Our target was a bacterial DUF2383 domain-containing protein. The site was a mostly helical surface where hydrophobic side chains lay among charged ones, and we began with a 63-residue minibinder that met it with two helices.

Target sequence: MSVMSQSATQALQAHVNVVEETYEYCLAYAARGVNLQMALANDKLVRERLEKMAATLGELPGSFLALAEERGPQNGDRYRAFIEVMQRDSAAGLAAVQLVLAQPGITSQMVDNLNGMIHLRALLTDVFLLDEILRPDAAQPAHTPPAEGAERHVHEPGGAPNQAPDGGQGGGGDSR

Starting binder: SEELKRAERPLFRSFFRVYNSVITAAERELAAAGVSPELSARILSAISAGLVEGYEAKKRALQ

Here is the predicted structure of the unmutated complex.
């Protein structure tokens, strides 16, 4: 039994929980109608939550990298590619959170705009995928014994011959 | 309790998928229609508030 593996997984899951809980709190805060004068009078709780979020966003990519290295080089390329995506989303989310924290009062409108930023929503998507992959029962509970050649059909011949001609980015494309 | 909170995590994630899909689609349609950034923000805020209210009501019903 590896204490490092259990500790790294627990730390990562704690970070995931902070991200999820903070976003949920922020959705509620955005609905409260806190204007600047109300925020200047008291924005202590939202500020504390966002400070914790910022600290977590700074640590999250390192926690995932540590876990990916423990999973071994055979999965490395796929994990490294996702780590790079998560690092960019986490960095963008962190920058936005820190900009909001720099304000003298954090209004509901600022938080509403923060919640809507595509980079922050993408971060949550990354974090939820990550947490699902790392859940203790992510594989089927009655799964067969591990097989040789863990490498699967992870290679997809991307561009299927069927290219949709619809006007650019219309269907399904969400970046941009 | 903490066990109860852990059981509620799937509810938020299910809500978030819907929330994100709706906001993304609305952003796309508002941009395509040429709606100003200011009006787009107000519309998205209204949509978000409605989705959040529904989520909060469902949470209360499960407690």
């Amino acid at each position: 039994m590896s204490v490092m593996s259990q500790s790294a997984t627990q730390a990562l899951q704690a970070h995931v929980n902070v991200v999820e809980e903070t976003y949920e709190y922020c959705l509620a805060y955005a609905a409260r109608g806190v204007n600047l004068q109300m925020a200047l009078a008291n924005d202590k709780l939202v500020r504390e939550r966002l400070e914790k979020m910022a600290a977590t966003l700074g640590e999250l990519p390192g926690s995932f990298l540590a876990l990916a290295e423990e999973r071994g080089p055979q999965n490395g390329d796929r994990y490294r590619a996702f780590i790079e995506v998560m690092q960019r989303d986490s960095a963008a989310g962190l920058a936005a959170v820190q900009l909001v924290l720099a304000q003298p009062g954090i209004t509901s409108q600022m938080v509403d705009n923060l919640n809507g930023m595509i980079h922050l929503r993408a971060l949550l998507t990354d974090v939820f995928l990550l947490d699902e992959i790392l859940r203790p029962d992510a594989a089927q509970p009655a799964h067969t014994p591990p097989a040789e050649g863990a490498e699967r059909h992870v290679h997809e011949p991307g561009g299927a011959p069927n290219q949709a001609p619809d006007g650019g980015q219309g269907g399904g494309g969400d970046s941009r | 309790s903490e066990e109860l909170k852990r059981a509620e995590r799937p509810l938020f994630r299910s809500f978030f998928r819907v929330y994100n899909s709706v906001i993304t689609a609305a952003e796309r349609e508002l941009a395509a229609a040429g709606v100003s950034p200011e009006l787009s923000a107000r519309i998205l805020s209204a949509i978000s508030a409605g989705l959040v209210e529904g989520y909060e009501a469902k949470k209360r019903a499960l407690q």

Every verdict on binding came from a computed assessment of a predicted structure, and nothing was measured.

At the start, the binder's first helix laid Phe12, Phe15, Phe16 and Tyr19 across target Tyr23, Leu27, Leu124 and Phe128. Binder Arg13 paired with target Glu20 and Asp131, while binder Asn20, Ile23, Thr24 and Glu27 gathered around target Arg121. The second helix reached target Glu24, Leu27 and Asp112. Each candidate added mutations to the current lead, the best binder up to that point.

## Candidate 1

With p.Arg13Asp/p.Thr24Tyr, computed binding went down sharply. The binder could no longer be placed reliably, so its new contacts were unknown. Aspartate probably faced repulsion where Arg13 had formed salt bridges with target Glu20 and Asp131. However, Thr24 had hydrogen-bonded to target Arg121, and a bulky tyrosine there may have shared the blame.

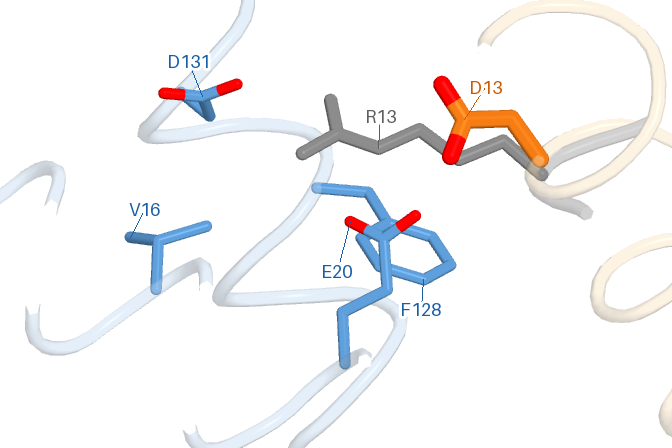
Here p.Arg13Asp is laid onto the earlier pose near target Glu20, Phe128 and Asp131, with the old side chain gray, the new one orange and target residues blue. Only one of the repeated predictions is pictured each time, with dashes for its possible hydrogen bonds; the discussion ignores those that don't recur across predictions.

## Candidate 2

The pair p.Asn20Glu/p.Arg28His was predicted to be very damaging. Binder position 20 traded its hydrogen bond with target Arg121 for a salt bridge, but the binder shifted and its Phe12 left target Leu27. Position 28 had no lasting contact either way. An attractive charge pair apparently did not ensure a good overall fit.

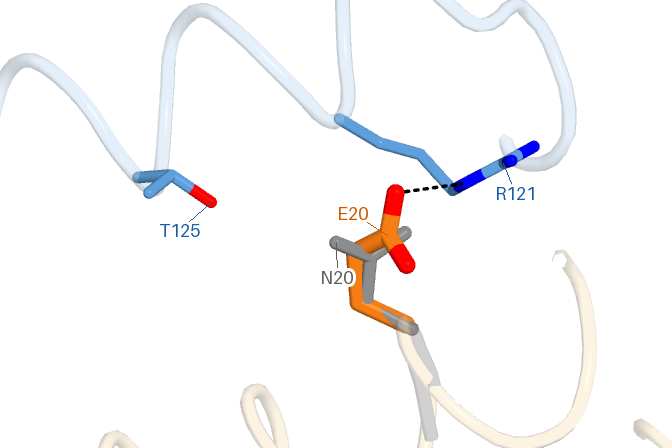
The mutation p.Asn20Glu is shown by target Arg121 and Thr125, with the old binder laid onto the new pose.

## Candidate 3

A binder carrying p.Asn20Gln/p.Ile23Val was predicted to bind far worse. The longer Gln20 stayed against target Arg121 but hydrogen-bonded to target Thr125 instead, while the shorter Val23 only grazed the arginine that Ile23 had rested against. Even conservative changes in length seemed to matter here, though their effects could not be separated.

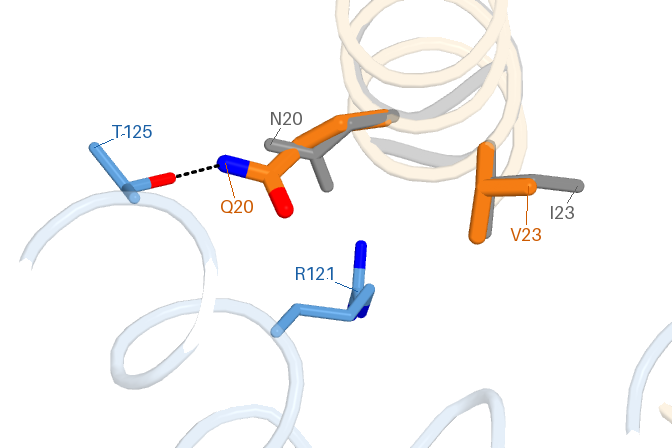
Target Arg121 and Thr125 accompany p.Asn20Gln/p.Ile23Val, with the old binder laid onto the new pose.

## Candidate 4

Computed binding went up with p.Pro10Arg/p.Val52Phe, which became the current lead. On the second helix, Val52 had touched only target Leu27, whereas the phenylalanine ring also covered target Glu24 and Ala28. As the pose adjusted, binder Tyr19 gained a hydrogen bond to target Tyr23 and binder Phe12 left target Leu27. Position 10 made no steady contact, but removing proline may have steadied the first helix, so either mutation could have contributed.

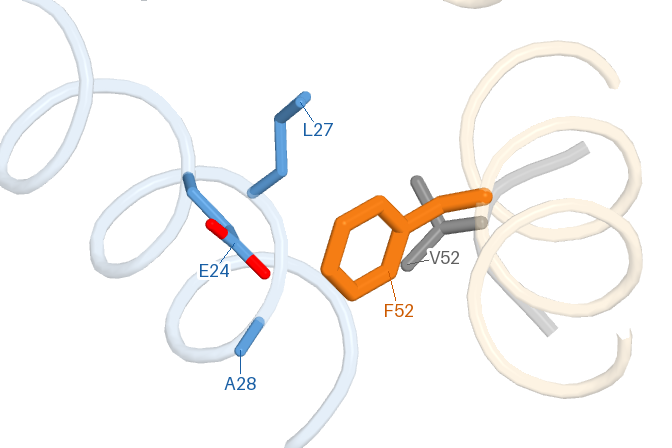
The mutation p.Val52Phe appears with target Glu24, Leu27 and Ala28.

## Candidate 5

Next, p.Glu27Tyr/p.Tyr55Ile was predicted to destabilize the complex severely. Binder Glu27 had formed a salt bridge with target Arg121, and binder Tyr55 had lain against target Glu24 and hydrogen-bonded to it. The mutations removed both the charge and the hydroxyl involved, and no trustworthy pose emerged to show which mattered more.

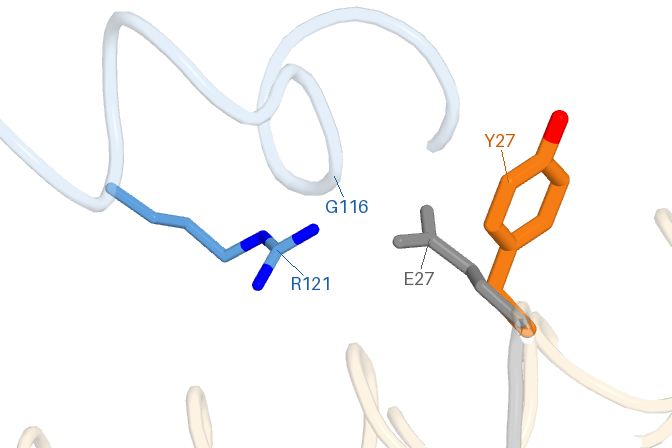
Here p.Glu27Tyr is laid onto the earlier pose beside target Gly116 and Arg121.

## Candidate 6

The mutations p.Phe12Ile/p.Glu27Ser were predicted to be very harmful. Phe12 had spanned target Glu20, Glu24 and Phe128, while isoleucine reached Glu20 and Tyr23. Ser27 lost the salt bridge to target Arg121. In the shifted pose, binder Phe15 met target Tyr23, but binder Tyr19 lost hold of target Tyr23 and Leu27, suggesting that the aromatic cluster worked as a unit.

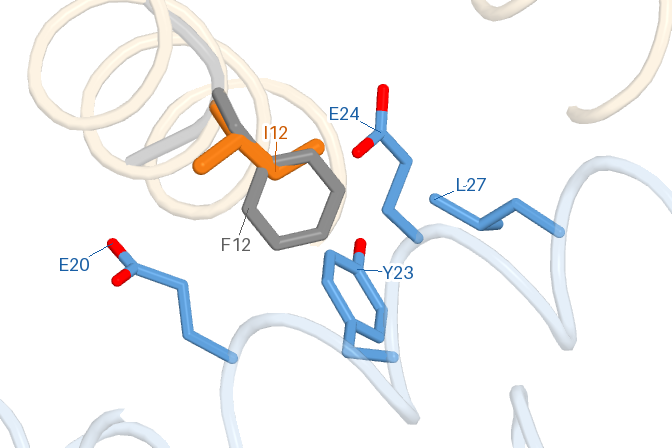
Target Glu20, Tyr23, Glu24 and Leu27 are drawn with p.Phe12Ile, the old binder laid onto the new pose.

## Candidate 7

After p.Arg9Tyr/p.Phe16Met, computed binding went down steeply. The binder's placement became uncertain. In the current lead, Arg9 merely sat near the like-charged target Arg135, whereas Phe16 nestled among target Tyr23, Arg121, Leu124 and Phe128. Swapping that central ring for a flexible chain was the likelier cause, though it was not tested alone.

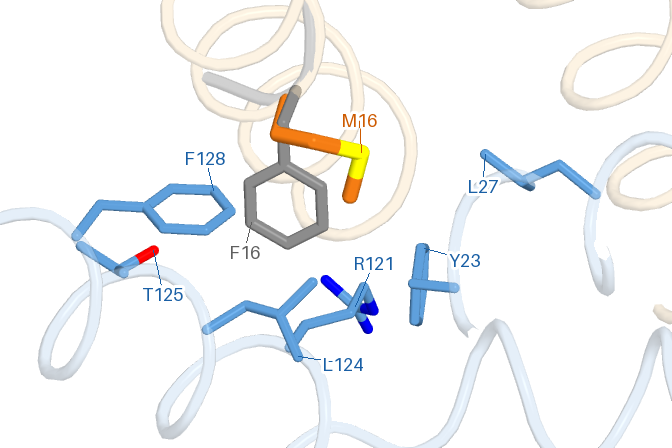
Here p.Phe16Met is laid onto the earlier pose among target Tyr23, Arg121, Leu124 and Phe128.

## Candidate 8

The combination p.Glu27Ile/p.Tyr55Leu was predicted to be highly damaging. No dependable pose was found. Neither aliphatic side chain could reproduce the polar links to target Arg121 and Glu24, but as in candidate 5, the two positions changed together and neither could be singled out.

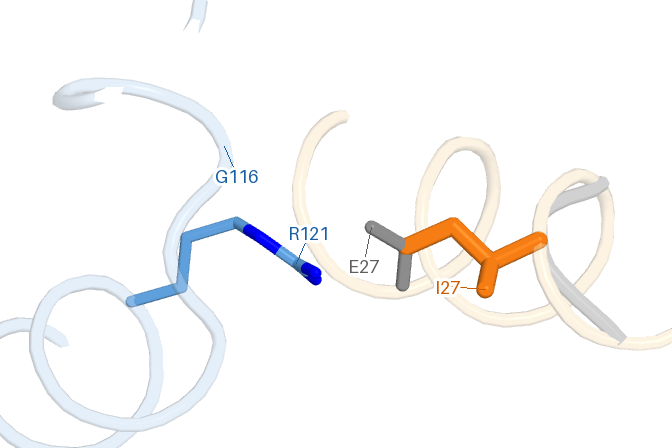
The mutation p.Glu27Ile is laid onto the earlier pose near target Gly116 and Arg121.

## Candidate 9

With p.Phe16Gln/p.Tyr55Asn, the binder was predicted to bind much worse. Its position on the target was left unresolved. Smaller polar amides had replaced one ring in the target's hydrophobic patch and another against target Glu24, plausibly costing both helices buried surface.

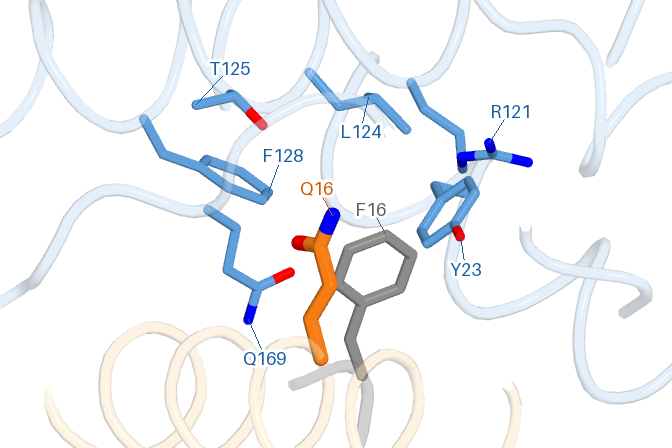
The mutation p.Phe16Gln appears with target Tyr23, Arg121, Leu124 and Phe128.

## Candidate 10

The pair p.Ser21Pro/p.Ser45His was predicted to be advantageous, and it joined candidate 4's mutations in the current lead. His45 kept serine's hydrogen bond to target Asp112 and also rested against that residue. Position 21 made no regular contact before or after, but neighbouring Asn20 gained a backbone hydrogen bond with target Arg121. Proline usually disturbs a helix and might have reshaped this one usefully, although the credit could not be divided.

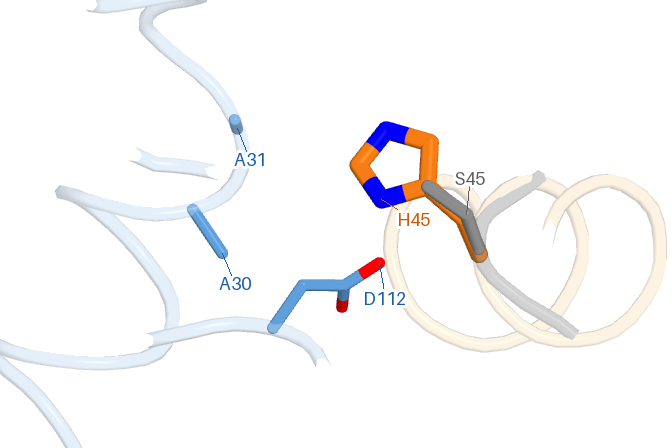
Target Ala30, Ala31 and Asp112 accompany p.Ser45His, with the old binder laid onto the new pose.

## Candidate 11

Computed binding went down with p.Ala7Tyr/p.Asn20Glu. Position 7 stayed off the interface. Asn20 had by now hydrogen-bonded to target Arg121 and Thr125, and glutamate replaced that network with a salt bridge to Arg121, while binder Tyr19 lost contact with the same arginine. Together with candidates 2 and 3, this suggested that asparagine's short reach fitted better than a longer side chain, charged or neutral.

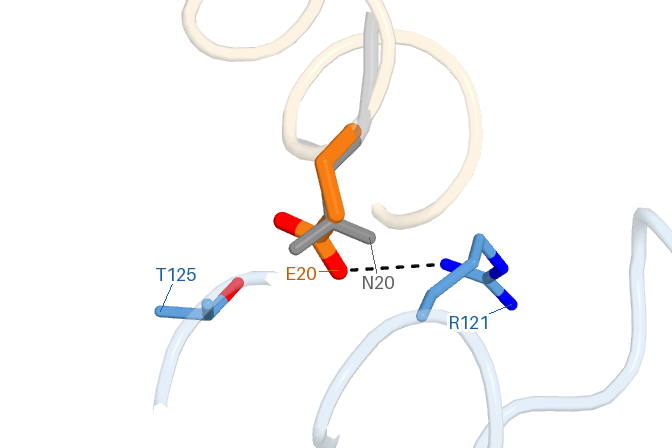
The mutation p.Asn20Glu is drawn beside target Arg121 and Thr125.

## Candidate 12

The mutations p.Arg6Ala/p.Glu8Arg were predicted to be tolerated, with no clear gain, and were not kept. Neither of these first-helix positions engaged the target steadily before or after, which probably explained why even a charge reversal mattered so little.

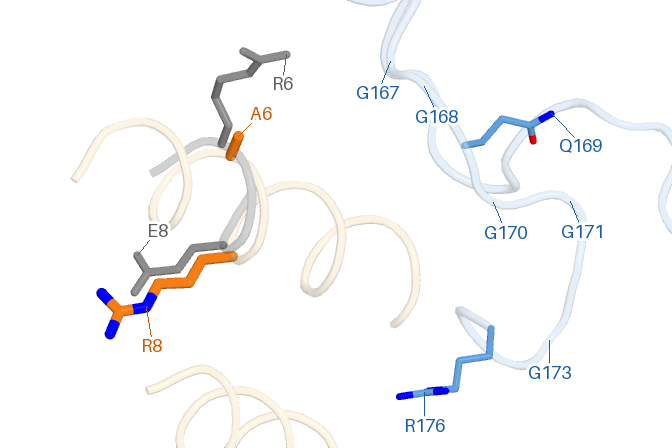
Here p.Arg6Ala/p.Glu8Arg appears with target residues including Gly167, Gln169 and Arg176.

## Candidate 13

With p.Lys5Arg/p.Arg9Lys, computed binding stayed about level, and the current lead stood. Position 5 remained without a stable contact. Arg9 had lain against target Glu20 near Arg135, whereas lysine hydrogen-bonded to target Asn17. Binder Arg13 settled against target Asp131 as binder Phe12 left target Phe128, so gains and losses may have cancelled.

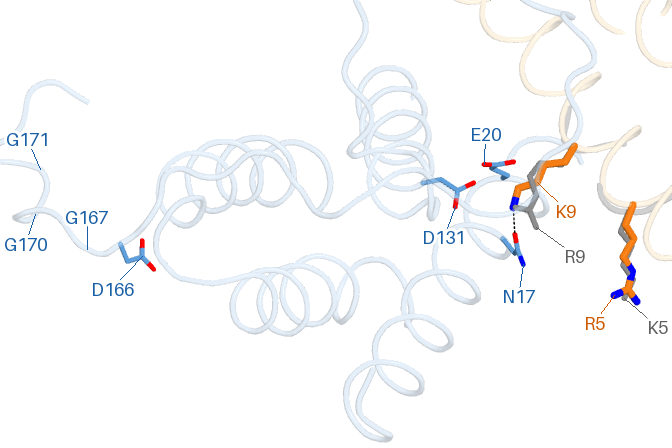
The pair p.Lys5Arg/p.Arg9Lys is shown with target Asn17, Glu20 and Asp131.

## Candidate 14

The combination p.Ser14Gln/p.Glu27Asn was predicted to be harmless but no improvement, and was set aside. Position 14 lost a glancing contact with target Gln163. More tellingly, Asn27 gave up the salt bridge and only brushed target Gly116 and Arg121. That bridge thus seemed dispensable, at least in this lead, turning suspicion toward the loss of binder Tyr55 or Phe12 in candidates 5, 6 and 8.

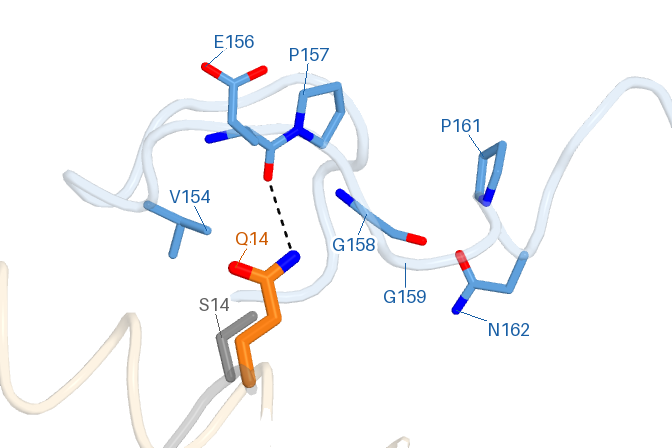
The mutation p.Ser14Gln appears with target residues including Glu156, Pro161 and Asn162.

## Candidate 15

A binder with p.Leu4Lys/p.Leu11Asp was predicted to bind worse. Neither position held a target contact before or after, so direct contacts did not explain this. The shifted pose brought binder Glu56 near the like-charged target Glu24, but it also returned binder Phe12 to target Leu27 and parted binder Arg9 from target Arg135.

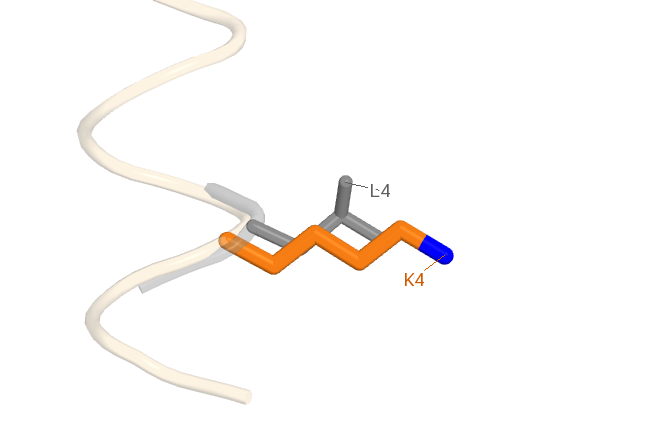
Here p.Leu4Lys is shown with the old binder laid onto the new pose and no target residue near enough to draw.

## Candidate 16

The pair p.Arg9Leu/p.Phe52Leu was predicted to destabilize the complex. Leu9 scarcely reached target Glu20, against which arginine had rested. Leu52 kept target Leu27 but lost Glu24 and Ala28, returning to valine's smaller footprint. This fitted a role for the broad ring, without isolating it.

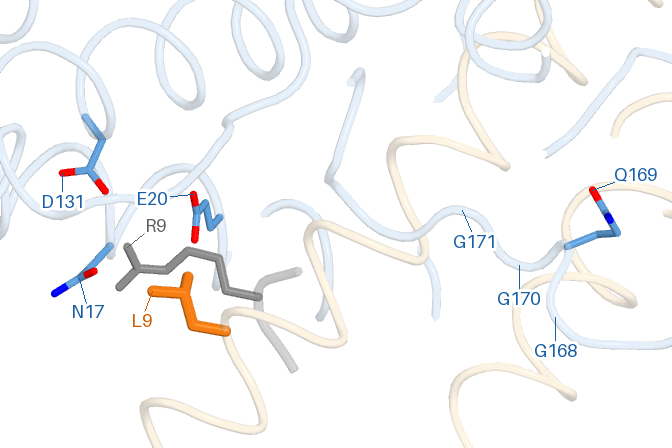
The mutation p.Arg9Leu is drawn with target Asn17, Glu20 and Asp131.

## The overall picture

The best design was candidate 10, carrying p.Pro10Arg/p.Ser21Pro/p.Ser45His/p.Val52Phe. It was predicted to bind far better than the start, with a confidently modelled interface.

Final binder: SEELKRAERRLFRSFFRVYNPVITAAERELAAAGVSPELSARILHAISAGLFEGYEAKKRALQ

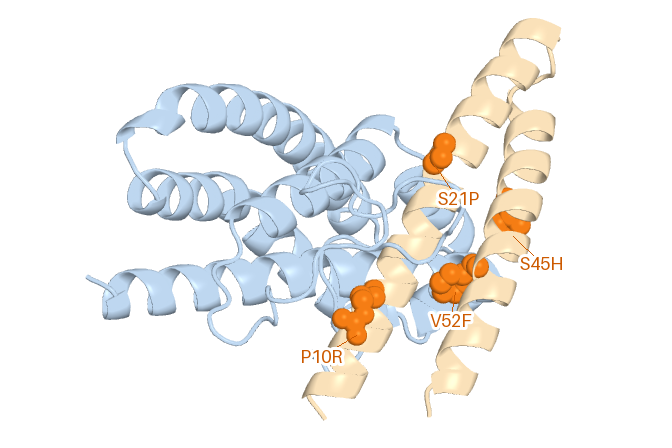
The whole final complex is shown with the target pale blue, the binder pale orange and the side chains that differ from the start as orange spheres.

So what did this target want? The predictions favored an aromatic face, with binder Phe12, Phe15, Phe16 and Tyr19 covering target Tyr23, Leu27, Leu124 and Phe128. Beside it, they favored a positive Arg13 for target Glu20 and Asp131, and a short, neutral Asn20 for target Arg121 and Thr125, supported by binder Ile23 and Thr24. On the second helix they favored rings: His45 at target Asp112, Phe52 over target Glu24, Leu27 and Ala28, and Tyr55 joining binder Lys59 at target Glu24.

Binder positions 5, 6, 8, 9, 14 and 27 accepted some substitutions. The predictions argued against replacing the rings at 12, 16, 52 or 55, reversing the charge at 13, lengthening residue 20, or putting charges in place of Leu4 and Leu11. Because every mutation came with a partner, each of these preferences remained an inference.